Biochemist: The target is probable chorismate pyruvate-lyase from Pasteurellaceae: MPDLIFARLNWLSEEDPQAKCLSPSIQSWLFDKQSLSLKLKGLCERFEVKVRSEKWIKKRFENEAMLLPADDYWCREVLLLGDGQAWVQARTLIPKALLDYHQELFNLANKPIGEWLFQQATNRQIIQWAQDPQSGLYARRSLFFIQKMPLLISELFLERYLISKYNDTNFLSN

The starting minibinder is: NVENLTPAEKVRREQIKKFIKQVIKALAANDGDTSKAGLLAQKDFIVGLYADVFGLTKEQLENIFEEAVEEILAEQQ

Computed backbone of the complex, before any changes:
């Protein structure tokens, strides 16, 4: 259950020395600051966003509350599919204060939030990462500040072969 | 007072400061001003947003903020 995995992760800073022990491919996937959805689109013929849930939540996970101020949060949970295969489970927390500026975020539908996010004036982000000790799956999360409000995106990589190998498209061996 | 903190409290304080440094850099870059003035401009917003998150008084987080700014400026040298 991806939600259970997100709730139990011990998130590490991008600068944590353990990051240097990760394979180059895993480091590339976890710490790439480009749009994840754009990267995934380049690796498949059909990229899809399947919305699992969109709702207001009052209680964030304990490991989320340590990054986010008290507010009501719009929680968008999606599955990112490449050629019909589930590649990433994503969980996005958008504070009510930010939605007052950007009501279009209620109406993303099947569009990846990255398309909206990387059109904003800046996309400076703080990246953290984790590996779930039970499943062995890797996750990243990115904290963005839009209108000075924090927006948090957590991403669990479901397909092991996607992130454990070099992507020749991204690292051209020429 | 940093001198009165237990070792565990010192470690947590350093973790908070590292995070605050990242937030200052992100907000200042978003404003297009990473000079000392641009970094300092983030204080009231960061302190207001995060003091309660970390269970700190505003004064405690202001002190951490000021240390973070000094460290950022030293890195720019």
């Amino acid at each position: 259950m991806p939600d259970l995995i997100f709730a139990r992760l011990n998130w590490l800073s991008e600068e944590d020395p353990q990051a240097k022990c990760l394979s180059p491919s895993i480091q590339s996937w976890l710490f790439d600051k480009q749009s994840l959805s754009l990267k995934l689109k380049g690796l498949c013929e059909r990229f899809e966003v399947k919305v699992r849930s969109e709702k207001w939540i009052k209680k964030r996970f304990e490991n989320e509350a340590m990054l986010l101020p008290a507010d009501d949060y719009w929680c968008r949970e999606v599955l990112l599919l490449g050629d019909g295969q589930a590649w990433v489970q994503a969980r996005t927390l958008i504070p009510k204060a930010l939605l007052d500026y950007h009501q279009e975020l209620f109406n993303l539908a099947n569009k990846p939030i990255g398309e909206w996010l990387f059109q904003q004036a800046t996309n400076r982000q703080i990246i953290q990462w984790a590996q779930d000790p039970q499943s062995g799956l890797y996750a990243r999360r990115s904290l963005f500040f839009i209108q000075k409000m924090p927006l948090l995106i957590s991403e669990l990589f479901l397909e092991r072969y996607l992130i454990s190998k070099y992507n020749d498209t991204n690292f051209l061996s020429n | 007072n940093v001198e009165n903190l237990t070792p565990a409290e010192k470690v947590r304080r350093e973790q908070i400061k590292k995070f605050i440094k990242q937030v200052i850099k992100a907000l200042a870059a978003n404003d297009g001003d990473t000079s000392k003035a641009g970094l300092l401009a983030q204080k009231d917003f960061i302190v207001g947003l995060y003091a309660d998150v970390f269970g700190l008084t505003k004064e405690q987080l202001e002190n951490i903020f000021e240390e973070a700014v000094e460290e950022i400026l030293a890195e720019q040298q």

Structural biologist: All structures and binding outcomes here are computed predictions, not measurements.

Biochemist: In the first round, how would Asn30Tyr change the binder's engagement with the target?

Structural biologist: It weakens predicted engagement. On the binder's first helix, Asn30 hydrogen-bonds to target Thr122 and the backbone of target Phe145. Tyrosine instead rests against target Thr122 and Asn123, apparently a poor exchange, and two polar links to target Lys148 also disappear.

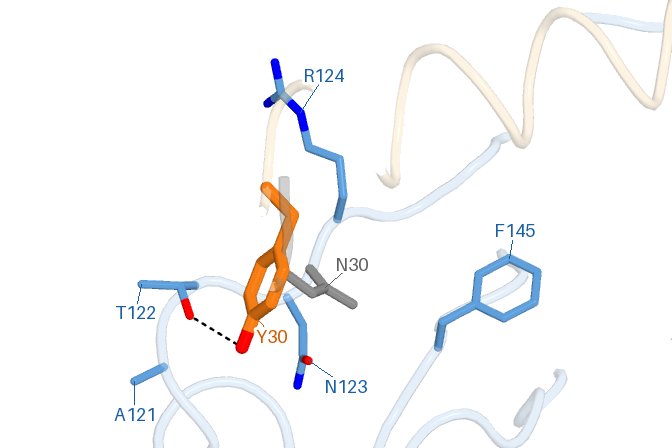
Asn30Tyr near target Thr122, Asn123 and Phe145, with the old side chain gray, the new one orange and target residues blue. These views use one predicted model apiece and draw its polar contacts as dashes; some don't hold up in repeat predictions, and the text doesn't count them.

Biochemist: Does the binder bind better with Gln22Arg/Gln42Trp?

Structural biologist: No, predicted binding is much worse. Arg22 gains a hydrogen bond to target Ser13 and a salt bridge to target Glu15. However, Trp42, on the second helix, replaces a hydrogen bond to target Lys148 with packing, and binder Asp31 loses its salt bridge to that lysine. Neither mutation can be blamed alone.

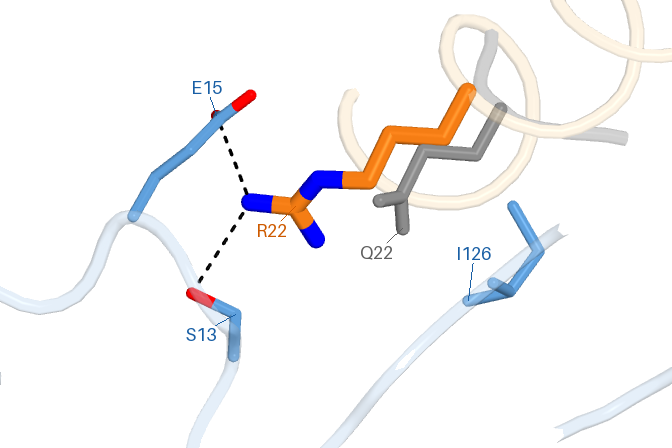
Gln22Arg beside target Ser13, Glu15 and Ile126.

Biochemist: Is Phe45Tyr/Leu49Lys a gain-of-affinity change?

Structural biologist: No, it sharply reduces predicted affinity. In the parent sequence, Phe45 lies against target Lys148 and Met149, and Leu49 against target Pro69 and Pro150. The variant cannot be placed reliably, so its contacts offer no explanation.

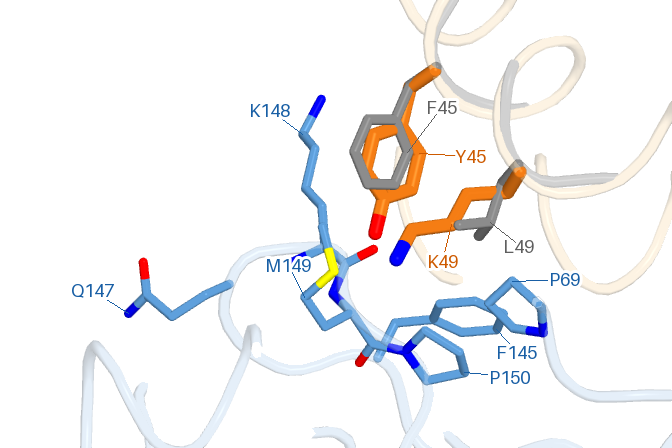
Phe45Tyr/Leu49Lys overlaid on the parent's pose, near target Pro69, Lys148, Met149 and Pro150.

Biochemist: What should Phe19Val do to complex formation?

Structural biologist: Complex formation is predicted to be strongly disfavoured. Phe19, on the first helix, sits against target Leu67 and Leu143, whereas valine only grazes target Met66 and Leu67. It probably lacks the reach to cover this hydrophobic patch. Both polar links to target Lys148 also go.

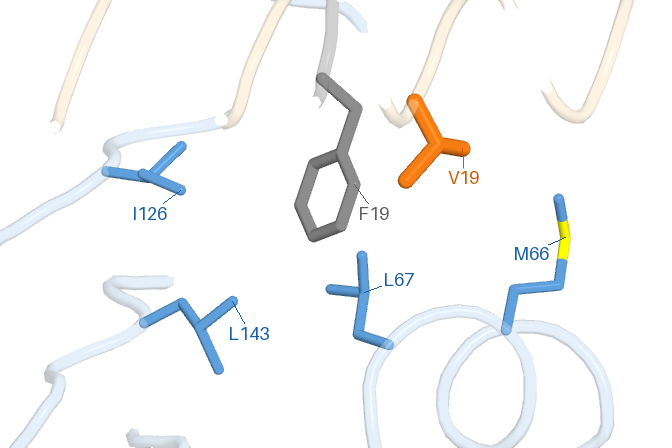
Phe19Val among target Met66, Leu67, Ile126 and Leu143.

Biochemist: Imagine the parent sequence with only Ala26Ile changed. How would affinity compare?

Structural biologist: Predicted affinity is much higher, so this becomes the parent sequence. Ala26, on the first helix, contacts only target Arg124. Isoleucine also reaches target Gln125, Ile126 and Phe145, plausibly filling space that alanine leaves empty. Binder Asn30 gains a hydrogen bond to target Arg124 too.

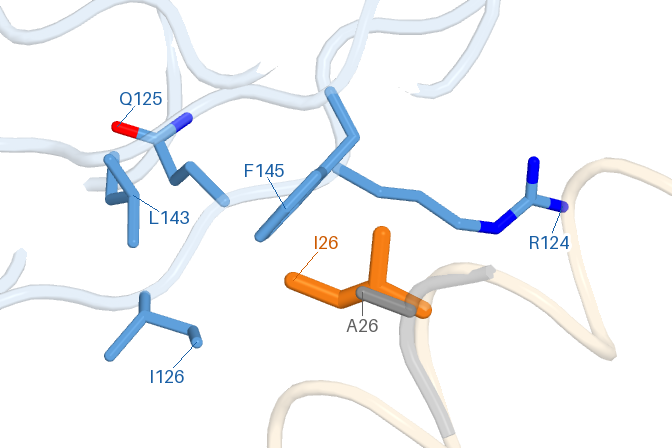
Ala26Ile beside target Arg124, Gln125, Ile126 and Phe145.

Biochemist: What is the binding consequence of Phe19Ile/Asp31Gly?

Structural biologist: Decline, predicted to be steep. Phe19 now contacts target Leu67, Ile126 and Leu143, and isoleucine keeps only the first. Glycine removes the salt bridge to target Lys148, while binder Asn30 loses both hydrogen bonds. Either mutation could contribute.

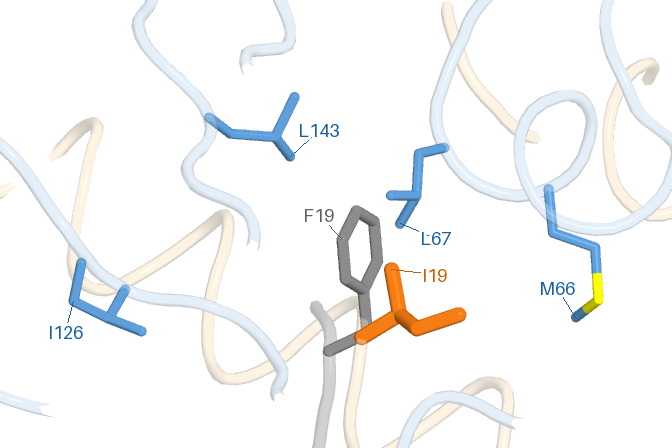
Phe19Ile near target Leu67, Ile126 and Leu143.

Biochemist: How would Asn30Gln/Phe54Tyr change engagement?

Structural biologist: It strengthens modelled engagement, and both mutations carry forward. Gln30 keeps the backbone hydrogen bond to target Phe145 but loses the bond to target Arg124. On the second helix, Phe54 hardly reaches target Met66, whereas tyrosine packs against it and hydrogen-bonds to its backbone. The added hydroxyl may help, but this round cannot separate the two mutations.

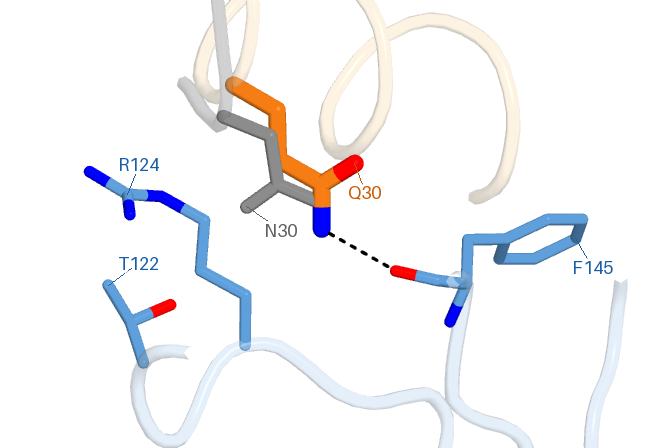
Asn30Gln with target Thr122, Arg124 and Phe145.

Biochemist: Does it bind better with Tyr50Ile?

Structural biologist: No, it is expected to bind far worse. Tyr50, on the second helix, lies against target Leu67 and hydrogen-bonds to its backbone. Isoleucine merely brushes target Met66, suggesting that this site needs tyrosine's reach and polar tip.

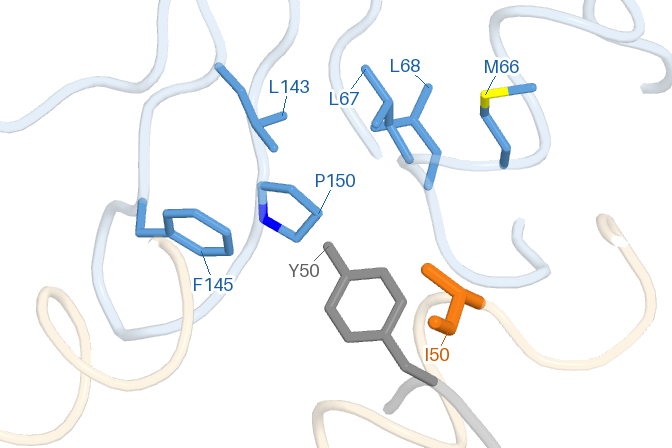
Tyr50Ile near target Met66, Leu67 and Phe145.

Biochemist: Is Val53Phe a gain-of-affinity mutation?

Structural biologist: No, computed affinity drops greatly. Val53, on the second helix, contacts target Met66 and Pro69. Phenylalanine trades the proline for target Ala65, and binder Ala29 loses contact with target Arg124. The ring may be too bulky to preserve the fit.

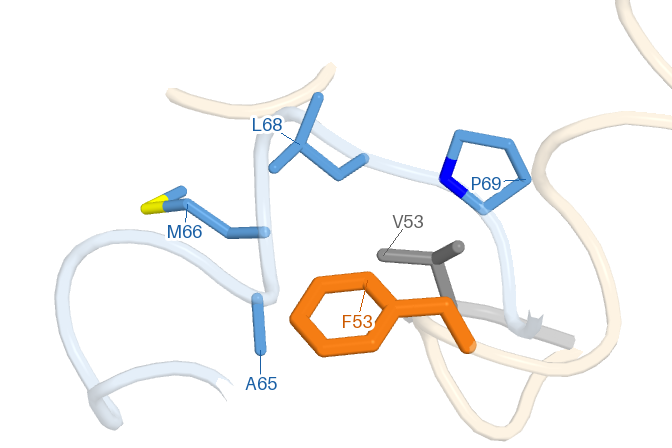
Val53Phe beside target Ala65, Met66 and Pro69.

Biochemist: What do you predict for complex formation with Leu49Tyr?

Structural biologist: It is predicted to be disfavoured. Leu49, on the second helix, touches target Pro69, and tyrosine keeps that contact while adding target Pro150. The contacts do not explain the decline.

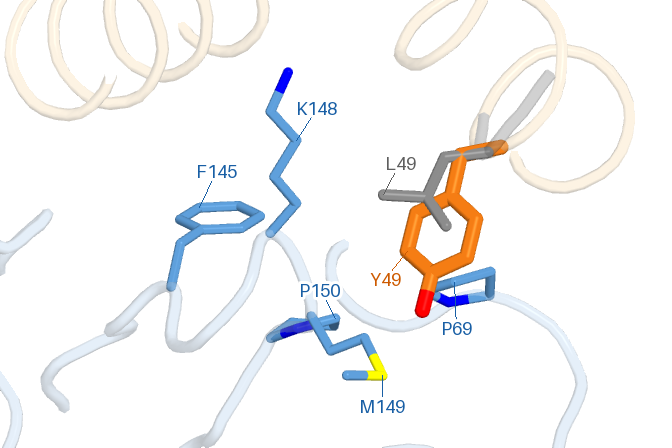
Leu49Tyr near target Pro69 and Pro150.

Biochemist: Suppose only Phe45Thr differs from the parent sequence. How would affinity compare?

Structural biologist: Predicted affinity is higher, and Thr45 joins the parent sequence. Both side chains rest on target Lys148, but binder Tyr50 regains contact with target Phe145. Perhaps the smaller residue lets the second helix settle better.

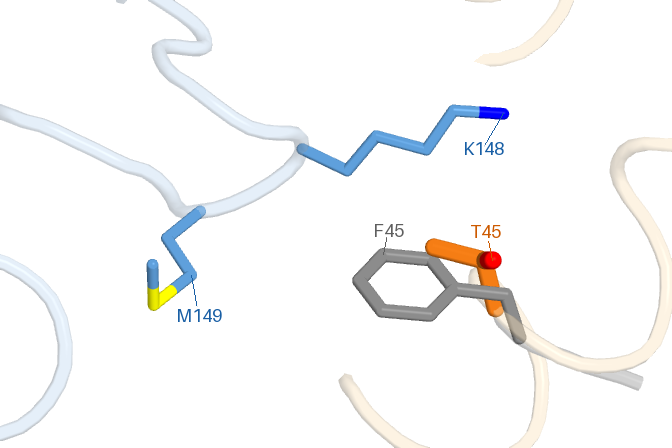
Phe45Thr beside target Lys148 and Met149.

Biochemist: What verdict describes the effect of Phe19His on binding?

Structural biologist: Decline, a large one in the prediction. Histidine retains target Leu67 but loses target Ile126 and Leu143, and binder Ile26 and Ala29 no longer touch target Arg124. A smaller, more polar ring seems ill suited to this hydrophobic patch.

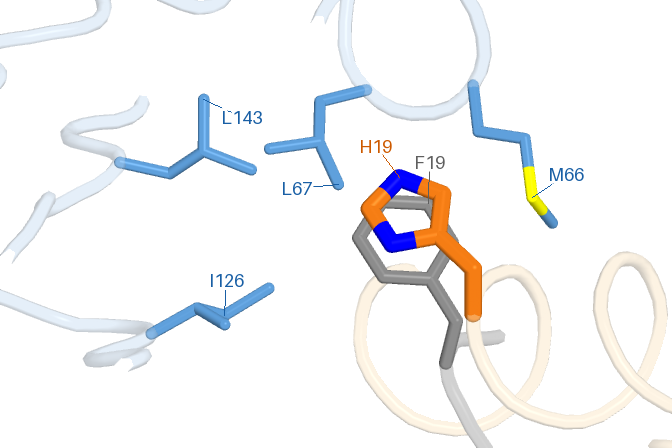
Phe19His among target Leu67, Ile126 and Leu143.

Biochemist: How would Gln30Trp/Val53Leu alter engagement?

Structural biologist: It greatly weakens predicted engagement. Trp30 leans on target Thr122, giving up the backbone hydrogen bond to target Phe145. Leu53 spreads along target Ala65 through Leu68 but leaves target Pro69. Either loss might outweigh the added packing.

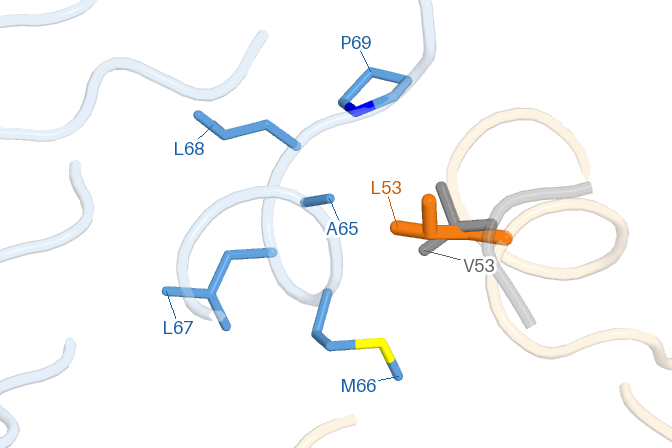
Val53Leu alongside target Ala65 through Pro69.

Biochemist: Is binding better with Gln22Ile/Val53Asp?

Structural biologist: No, modelled binding is far worse. Gln22 rests on target Ile126, whereas isoleucine only skims target Ile127. Asp53 keeps target Pro69 but exchanges target Met66 for Ala70. A charge in these nonpolar surroundings is probably costly, though its share is unresolved.

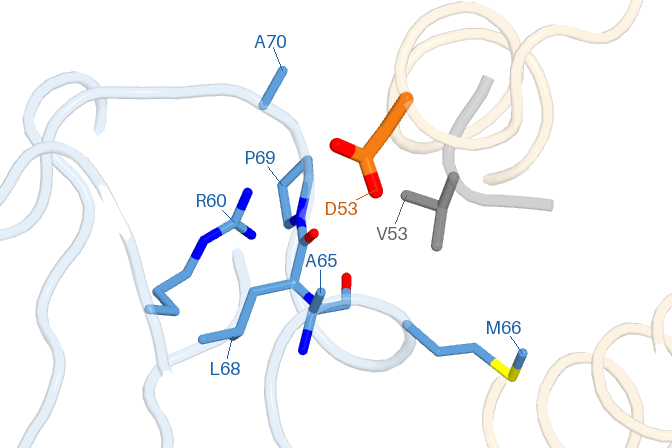
Val53Asp near target Met66, Pro69 and Ala70.

Biochemist: Does Asp31Val/Gln42Ile bring a gain in affinity?

Structural biologist: No, predicted affinity falls sharply. Asp31 and Gln42 hold target Lys148 from separate helices, through a salt bridge and a hydrogen bond. Their nonpolar replacements can make neither, and have no consistent target contact.

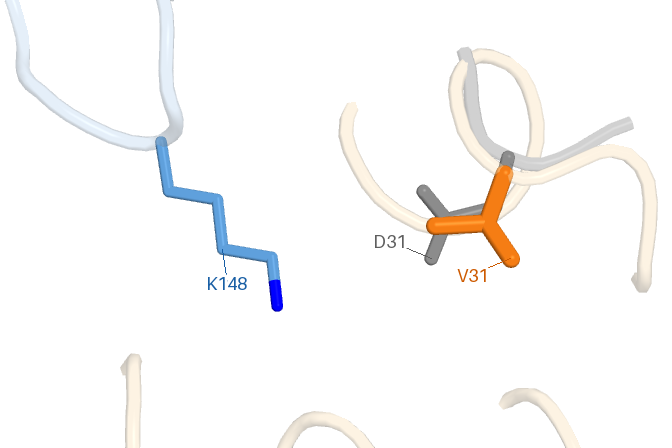
Asp31Val with target Lys148.

Biochemist: How should Ala29Glu affect complex formation?

Structural biologist: It is predicted to leave it about the same, so the parent sequence keeps Ala29. On the first helix, glutamate replaces alanine's packing against target Arg124 with a salt bridge. The cost of taking water away from the charges may cancel their attraction.

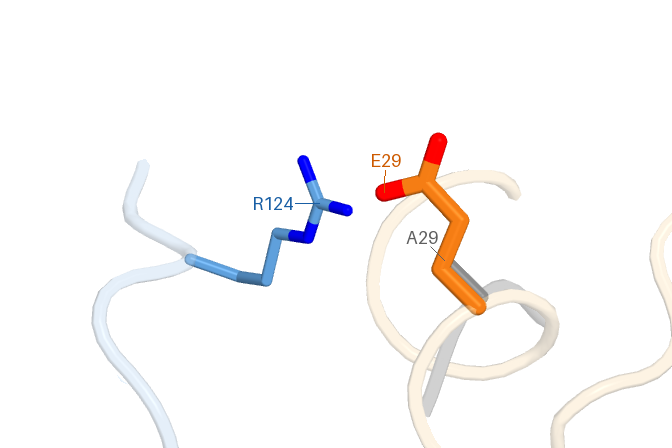
Ala29Glu beside target Arg124.

Biochemist: Imagine Asp31Ser as the only change. How would affinity compare?

Structural biologist: Expected affinity is lower than the parent's. Serine loses the salt bridge to target Lys148, and binder Gln42 loses its hydrogen bond there too. Aspartate may help position the lysine for both interactions.

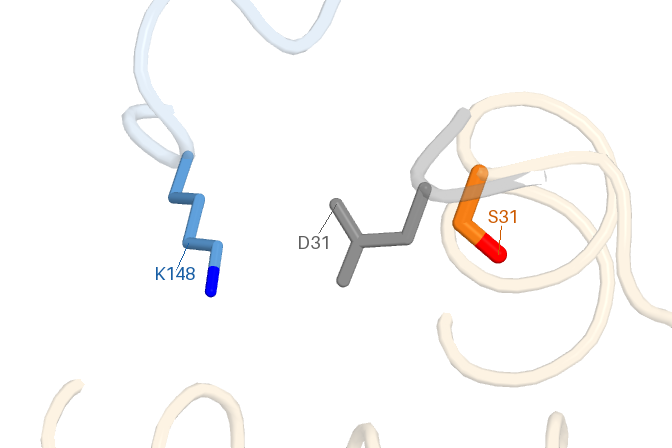
Asp31Ser near target Lys148.

Biochemist: Which design comes out best overall?

Structural biologist: The one carrying Ala26Ile/Asn30Gln/Phe45Thr/Phe54Tyr, which has a confidently modelled interface and is predicted to bind far better than the start: NVENLTPAEKVRREQIKKFIKQVIKILAAQDGDTSKAGLLAQKDTIVGLYADVYGLTKEQLENIFEEAVEEILAEQQ

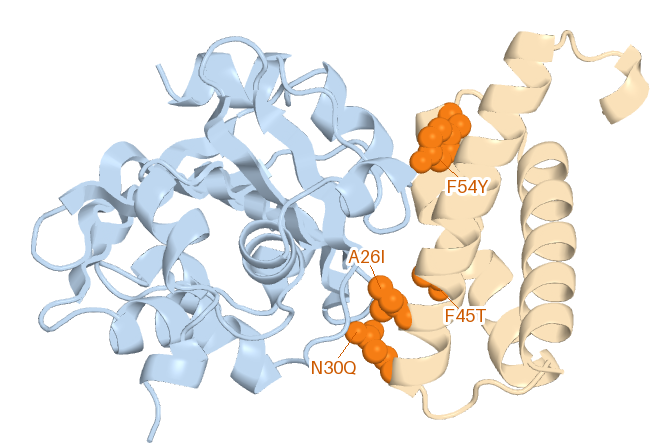
The whole final complex, with the target pale blue, the binder pale orange and the side chains of Ala26Ile/Asn30Gln/Phe45Thr/Phe54Tyr as orange spheres.

Biochemist: What does this target want from a binder?

Structural biologist: The predictions favour a hydrophobic face on the first helix. Binder Phe19 covers target Leu67, Ile126 and Leu143, while binder Val23, Ile26 and Leu27 gather around target Phe145. On the second helix, they favour Leu49 and compact Val53 against target Pro69, and threonine over phenylalanine at position 45.

Around that packing, they favour well-placed polar groups. Binder Gln30, Tyr50 and Tyr54 hydrogen-bond to the target backbone at Phe145, Leu67 and Met66, respectively, although the gain from Gln30 and Tyr54 is seen only jointly. Binder Asp31 and Gln42 hold target Lys148.

They argue against shrinking Phe19 or Tyr50, putting aromatic rings at binder positions 30, 49 or 53, and removing the charge at 31. Extra contacts alone, even a new salt bridge, do not ensure better predicted binding.